Target, the nucleoid-associated protein F4048_01025 from Gammaproteobacteria: MKKINDLGDFLGQAQQMQAHMQQLQSEITKTEVVGESGAGLVRLTMNGAHEVLKVSVDPSLMNPEESEILEELIAAAANDAARRVEAAHQKKMSEMAGGLGGLGGLARKLSG

Starting nanobody (VHH): QVQLQESGGGLVQAGGSLRLSCAASGSISGNDYVGWYRQAPGKQREFVAISKSSLRFQAGSVKGRFTISRDNAKNTVYLQMNSLEPEDTAVYYCNVEQNSQEYWGQGTQVTVSA

Structure prediction before any mutation:
């Protein structure tokens, strides 16, 4: 078992890692993307929590004759936004894993 | 993987008509989005028409003049272009979206002379 001051250093590092993870989770949740369909005829803003924040629709689609294609385009824009959120999540998770891998490499060097 | 090849472009006088075809190397279903986009020199690519199942929508600048259609049995997408104007001059691109994957053709030149 390491000395008490070594335990204090470990607990401090664990608290810093927890704070970093909470910050990353907050950043992921706050990230906003814009999904599109029909070359921007429908635009849908979604955040990292998958909440739809806004839908923007070209006025030419706002009539009864265009209701079905409008519905399809909204679905397509939502799916596009969801893919963009997933890409942003993957990027943040990669950055976290790279940070942890860097800490693992440092620990190996110090112990070695 | 879907490969797309456009054809039917060319030179036409204003007021004339052309029909563009887009042959796909793979199956196209009614649940796929098919579309046409165009790019004039020095401009960004812009939306022309889109279709899913029996639903069709054309950009305001071509509404009433252009009609998108498809023949899924032939894996072919069409754009009927009537009352052509010089401003319609562009390279026209076919687009297919399957399962959130986009496929684009090489493009076909349409030139409308005054």
């Amino acid at each position: 078992m390491k000395k008490i001051n070594d335990l204090g250093d470990f607990l401090g590092q664990a608290q810093q890692m927890q704070a970093h993870m909470q910050q990353l989770q907050s950043e992921i949740t706050k990230t906003e993307v814009v999904g599109e369909s029909g070359a921007g005829l429908v635009r849908l803003t979604m955040n990292g929590a998958h909440e739809v924040l806004k839908v923007s629709v070209d006025p030419s689609l706002m009539n009864p004759e265009e209701s079905e294609i409008l519905e399809e385009l909204i679905a397509a824009a939502a799916n596009d936004a969801a893919r963009r959120v997933e890409a942003a999540h993957q990027k943040k998770m990669s950055e976290m894993a790279g940070g942890l891998g860097g800490l693992g490499g440092l620990a190996r060097k110090l112990s070695g | 993987q879907v490969q797309l090849q456009e054809s039917g472009g060319g030179l036409v006088q204003a007021g004339g008509s052309l029909r563009l075809s887009c042959a796909a190397s793979g199956s196209i279903s009614g649940n796929d989005y098919v579309g046409w986009y165009r790019q004039a020199p020095g401009k960004q690519r812009e939306f022309v028409a889109i279709s899913k199942s029996s639903l069709r929508f054309q950009a305001g600048s071509v509404k009433g003049r252009f009609t998108i259609s498809r023949d899924n049995a032939k894996n072919t997408v069409y754009l009927q272009m009537n009352s052509l104007e010089p401003e319609d001059t562009a390279v026209y691109y076919c687009n297919v979206e399957q399962n959130s994957q986009e496929y684009w053709g090489q493009g076909t030149q349409v030139t409308v002379s005054a």

The site is largely helical, with the target's nonpolar L41, I69, L73 and A76 lying among acidic residues such as E66, E68 and E72. It extends to the target's R83 and a loop at G38 and A39. Numbering is sequential along each chain and follows no antibody scheme.

All structures and effects here are computed, with none measured by experiment. Each step makes one substitution in the working design, the best nanobody so far.

## Step 1: Position 57

Q: What does F to R at position 57, in CDR2, do?

A: The variant is predicted to bind more weakly, so F57 stays. Its ring rests against the target's L41, L61, E66 and I69, whereas the arginine variant cannot be placed reliably. A long, charged side chain probably fits poorly among these mostly nonpolar neighbours.

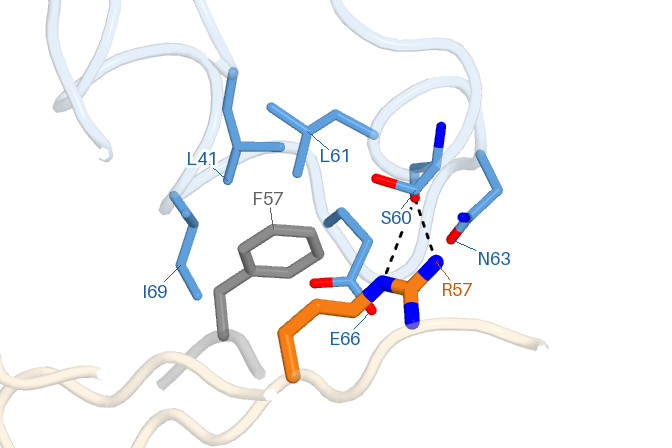
F to R at position 57, with the old side chain gray, the new one orange, and target L41, S60, L61, N63, E66 and I69 blue. Dashes in these pictures mark polar contacts in a single prediction; the description keeps to bonds found in a majority of the models.

## Step 2: Position 54

Q: How does S to R at position 54, in CDR2, fare?

A: It is predicted to boost binding and joins the working design. Serine has no stable contact, while arginine forms a salt bridge with target E68. The binder's Y33 and E102 also gain hydrogen bonds to the target backbone at L73 and A39, respectively, so the benefit may extend beyond charge pairing.

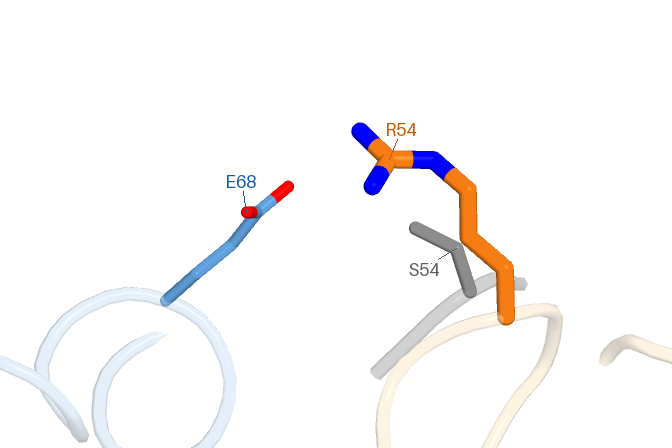
S to R at position 54, with target E68.

## Step 3: Position 55

Q: What follows from L to F at position 55, in CDR2?

A: Predicted binding is much weaker, and L55 is retained. Leucine lies against target E68 and I69; with phenylalanine, no dependable complex emerges. The rigid ring may be too broad for this spot on the helix.

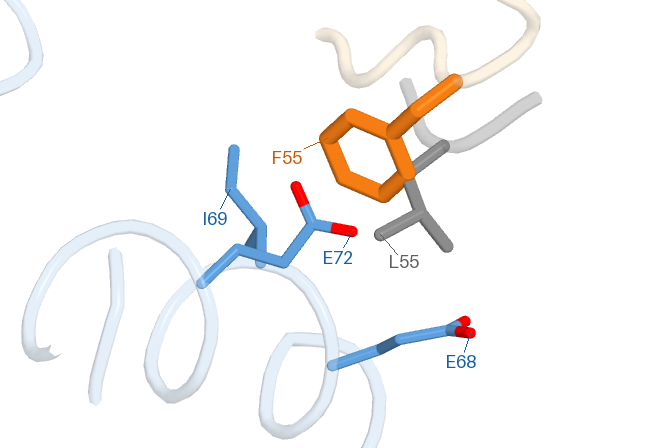
L to F at position 55, with target E68, I69 and E72.

## Step 4: Position 57

Q: What is the effect of F to G at position 57?

A: The design is predicted to bind much more tightly, and G57 is carried forward. The ring's packing against target S60, L61, E66 and I69 gives way to glancing contact with E66 and I69. Meanwhile, binder F47 gains contact with target S60, and binder I50 with target L73, although R54 loses its salt bridge. Removing bulk may let the neighbouring side chains settle onto the target.

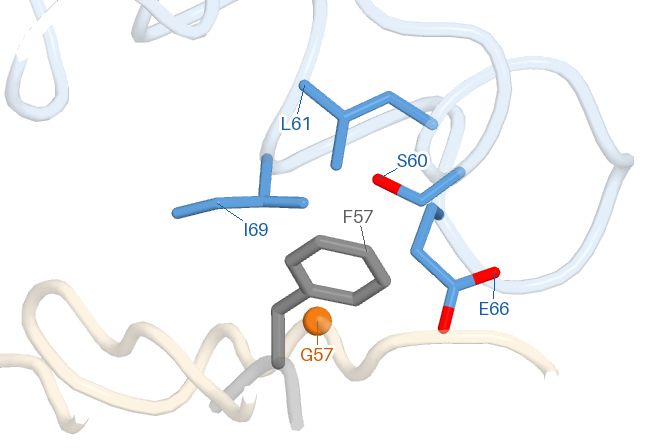
F to G at position 57, with target S60, L61, E66 and I69.

## Step 5: Position 99

Q: How does N to Y at position 99, in CDR3, compare?

A: Predicted binding is about the same, so N99 remains. Both side chains only graze target R83, and the added ring finds no substantial packing.

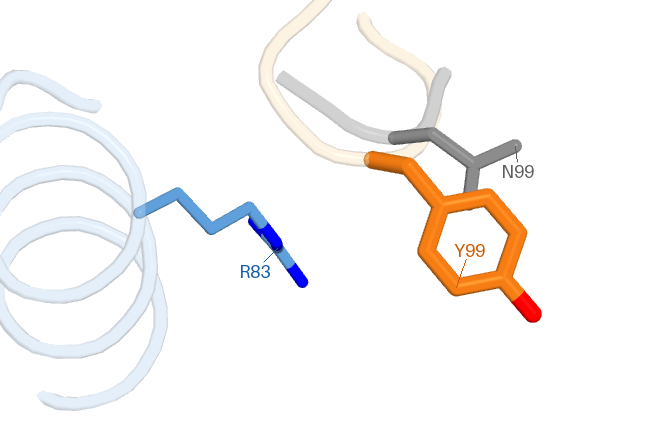
N to Y at position 99, with target R83.

## Step 6: Position 58

Q: What happens with Q to G at position 58, in CDR2?

A: Expected binding hardly changes, and Q58 stays. Its backbone hydrogen bond to target E66 is replaced by faint contact with S60 and E66. The contacts do not explain why losing that bond costs so little.

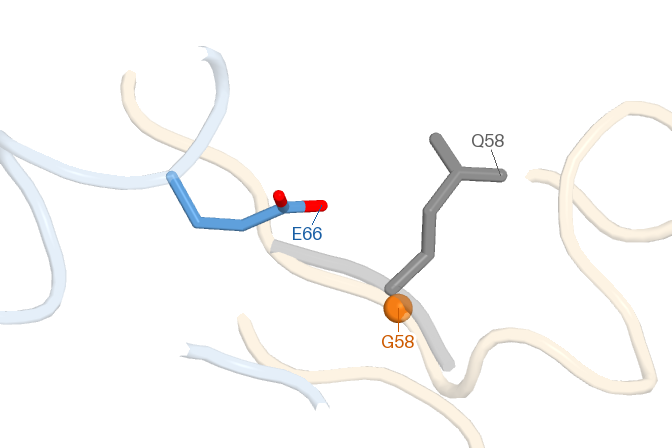
Q to G at position 58, with target E66.

## Step 7: Position 97

Q: What does E to K at position 97, in CDR3, do?

A: It is predicted to diminish binding sharply and is dropped. In the working design, glutamate sits against target S37 and hydrogen bonds to the backbone of G38. The lysine variant has no trustworthy placement. Lysine's side chain cannot accept a hydrogen bond, and it may be repelled by target R83, which pairs with E97 in the starting design.

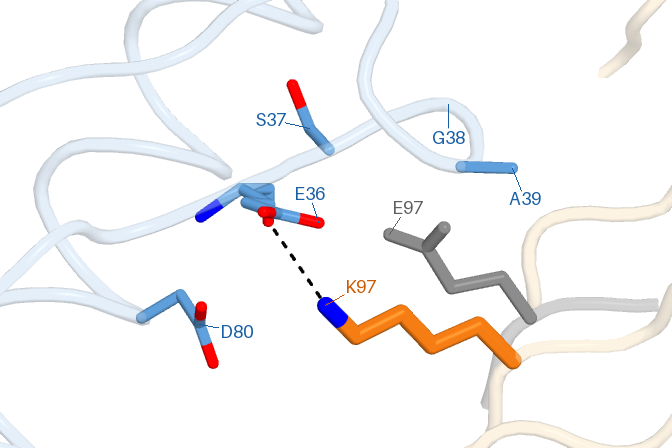
E to K at position 97, with target E36, S37, G38, A39 and D80.

## Step 8: Position 51

Q: How does S to T at position 51, in CDR2, fare?

A: The variant is predicted to bind about as tightly, and S51 is kept. Either residue just brushes target I69. Binder I50 loses its contact with target L73, without an evident penalty.

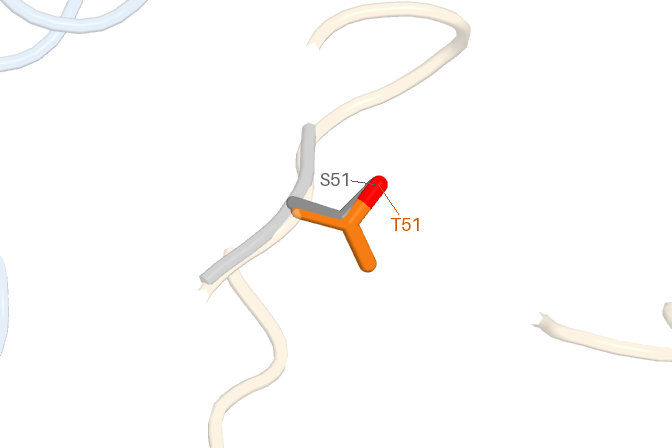
Close-up of S to T at position 51.

## Step 9: Position 56

Q: What comes of R to Y at position 56, in CDR2?

A: Computed binding holds steady, so R56 remains. Both residues only skim target E65, E66 and I69. Arginine forms no salt bridge here, which may be why its charge is dispensable.

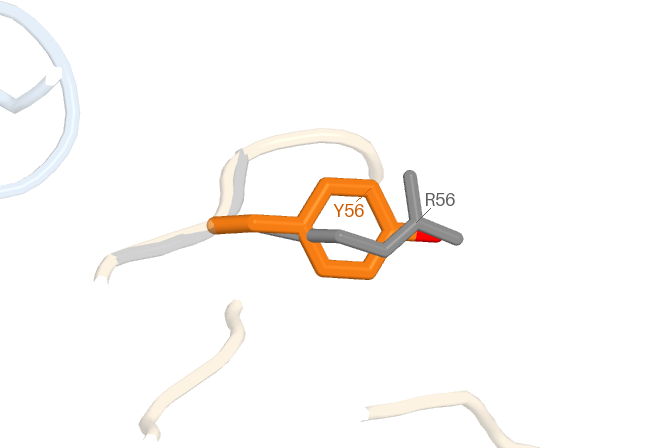
Close-up of R to Y at position 56.

## Step 10: Position 50

Q: What is the effect of I to W at position 50, in CDR2?

A: The variant is predicted to bind far more weakly and is discarded. Isoleucine nestles against target L41 and L73, while tryptophan leaves the binder's placement uncertain. Its double ring probably overfills the space between the two proteins.

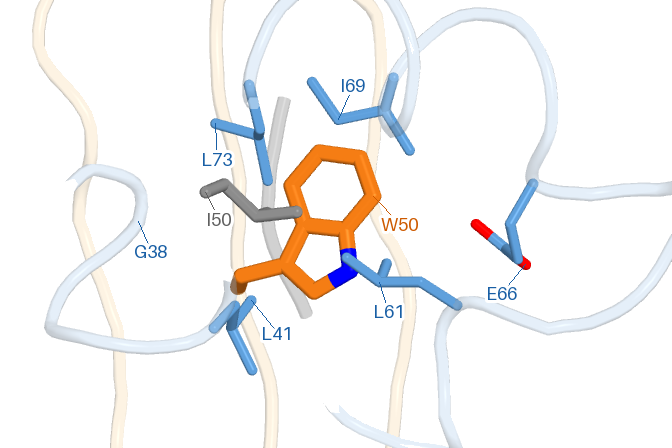
I to W at position 50, with target residues including L41, I69 and L73.

## Step 11: Position 50

Q: What about I to Y at position 50?

A: This is also predicted to diminish binding greatly, so I50 stays. No convincing arrangement replaces isoleucine's fit against target L41 and L73. Together, the two substitutions suggest that this nonpolar patch has little room for an aromatic ring.

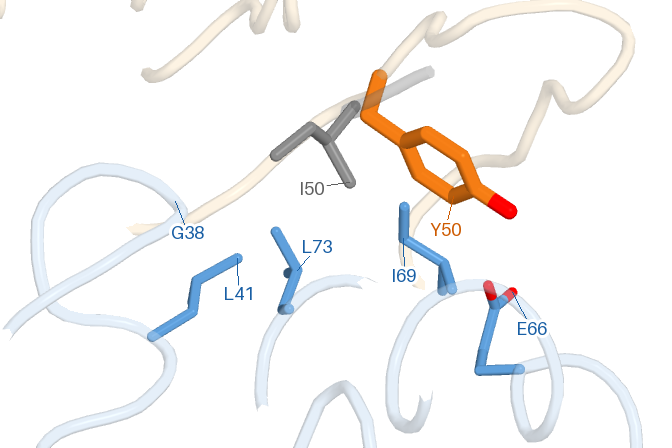
I to Y at position 50, with target G38, L41, E66, I69 and L73.

## Step 12: Position 55

Q: How does L to Y at position 55 compare?

A: Much weaker binding is predicted, and leucine is kept. L55 now lies against target E68, I69 and E72, whereas the tyrosine variant yields no reliable complex. As with phenylalanine, ring shape is a likely obstacle.

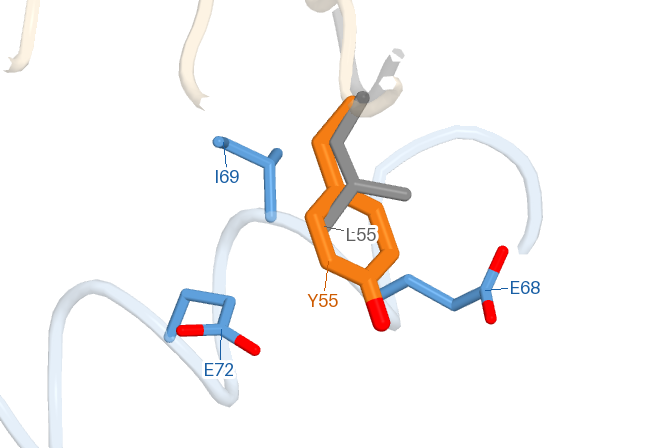
L to Y at position 55, laid onto the earlier design's pose, with target E68, I69 and E72.

## Step 13: Position 55

Q: What happens with L to M at position 55?

A: Predicted binding is essentially unchanged, and L55 remains. Methionine preserves the contacts with target E68, I69 and E72. A flexible nonpolar chain seems able to follow a surface that the rings cannot.

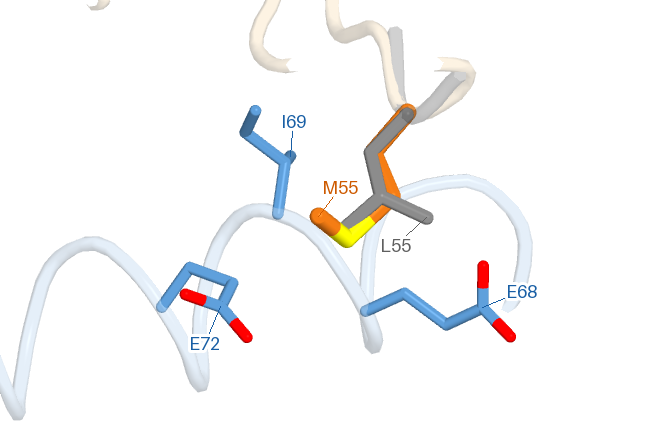
L to M at position 55, with target E68, I69 and E72.

## Step 14: Position 56

Q: What does R to S at position 56 do?

A: It makes little difference to expected binding and is not adopted. Serine has the same marginal contact as arginine with target E65, E66 and I69, suggesting that length matters little here.

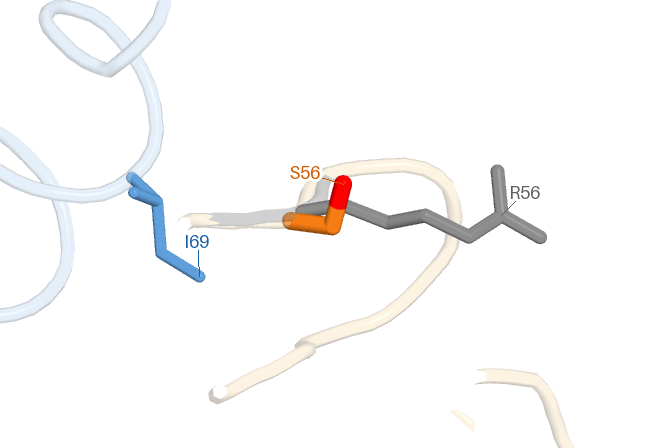
R to S at position 56, with target I69.

## Step 15: Position 56

Q: How does R to A at position 56 fare?

A: Modelled binding stays level, so R56 is retained. Of the light contacts with target E65, E66 and I69, only the last survives. Those with the glutamates apparently contribute little.

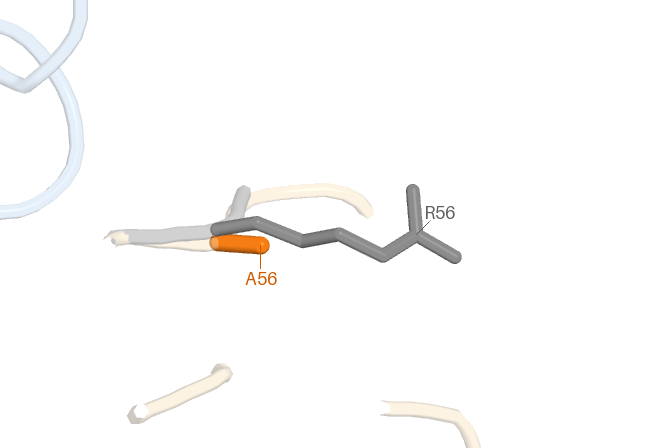
Close-up of R to A at position 56.

## Step 16: Position 56

Q: What follows from R to N at position 56?

A: Similar binding is predicted again, and the working design stands. Asparagine grazes target E66 and I69 but no longer E65. Every variant tried here is consistent with a position at the fringe of the interface.

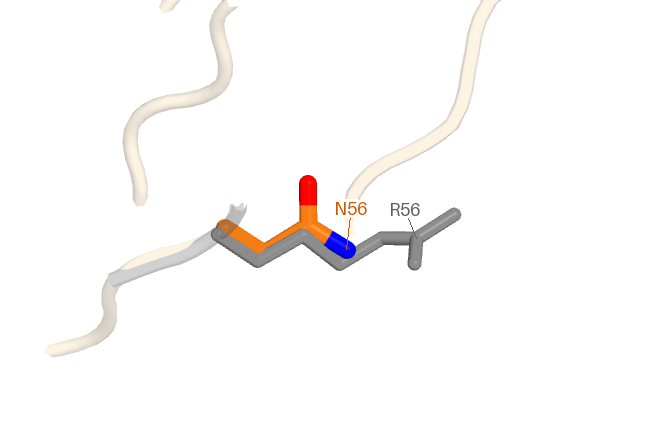
Close-up of R to N at position 56.

## Step 17: Position 58

Q: What is the effect of Q to R at position 58?

A: Predicted binding scarcely moves, and Q58 stays. Arginine keeps the backbone hydrogen bond to target E66 and adds no salt bridge. Alongside the glycine result, this suggests that the side chain plays little part.

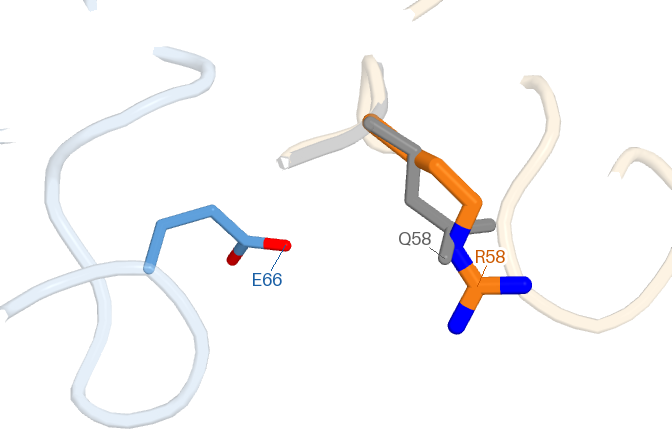
Q to R at position 58, with target E66.

## Step 18: Position 33

Q: What comes of Y to F at position 33, in CDR1?

A: The variant is predicted to bind more tightly and becomes the working design. Tyrosine hydrogen bonds to the target backbone at E72 and L73 and rests against both residues and A76. Phenylalanine gives up those bonds, keeps the packing and also reaches target I69. Because a helix backbone largely satisfies its own hydrogen bonds, burying the hydroxyl may cost more than it returns.

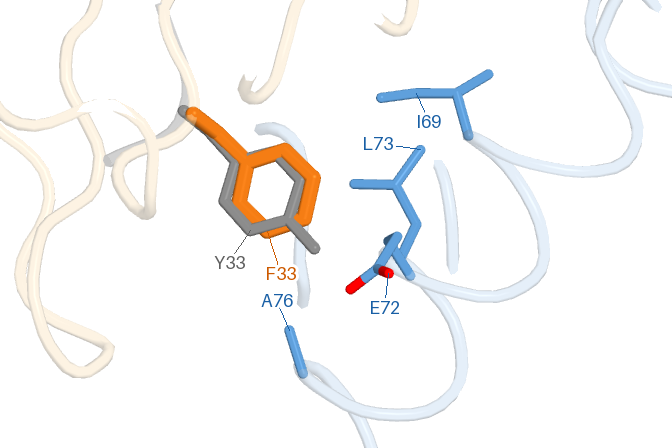
Y to F at position 33, with target I69, E72, L73 and A76.

## What the target wants

The best design combines Y to F at position 33, S to R at position 54 and F to G at position 57. It is predicted to bind much more tightly than the starting nanobody, and its interface is modelled with confidence.

Final nanobody: QVQLQESGGGLVQAGGSLRLSCAASGSISGNDFVGWYRQAPGKQREFVAISKSRLRGQAGSVKGRFTISRDNAKNTVYLQMNSLEPEDTAVYYCNVEQNSQEYWGQGTQVTVSA

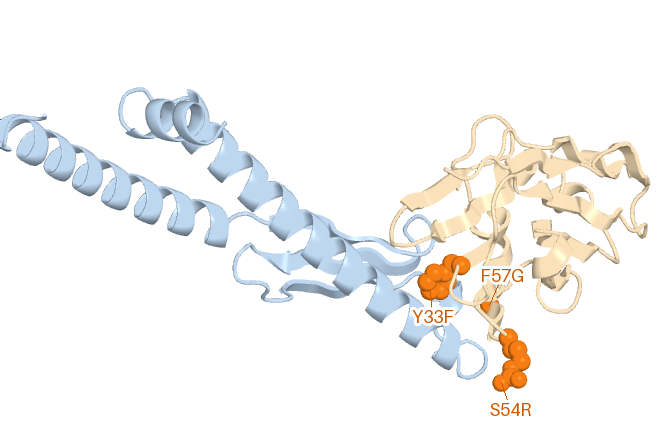
The final complex, with the target pale blue, the binder pale orange and the side chains that differ from the start as orange spheres.

The predictions favor a closely fitted nonpolar centre. On the binder, this means phenylalanine at 33 against the target helix, F47 and I50 over target L41, and leucine or methionine at 55 against target E68 and I69. Glycine at 57 appears to make room for this packing.

Around that centre, the favored design keeps polar links: binder K52 and K63 pair with target E72 and E65, binder Y37, E97 and E102 hydrogen bond to the backbone of the target's G38–A39 loop, and binder S100 bonds to target R83. Of these, only E97 is tested by substitution. Arginine at 54 helps when introduced, though its salt bridge does not persist. Binder positions 51, 56, 58 and 99 tolerate the substitutions tried without gaining from them.

The predictions argue against aromatic rings at binder positions 50 and 55, a bulky or positively charged side chain at 57, and charge reversal at 97.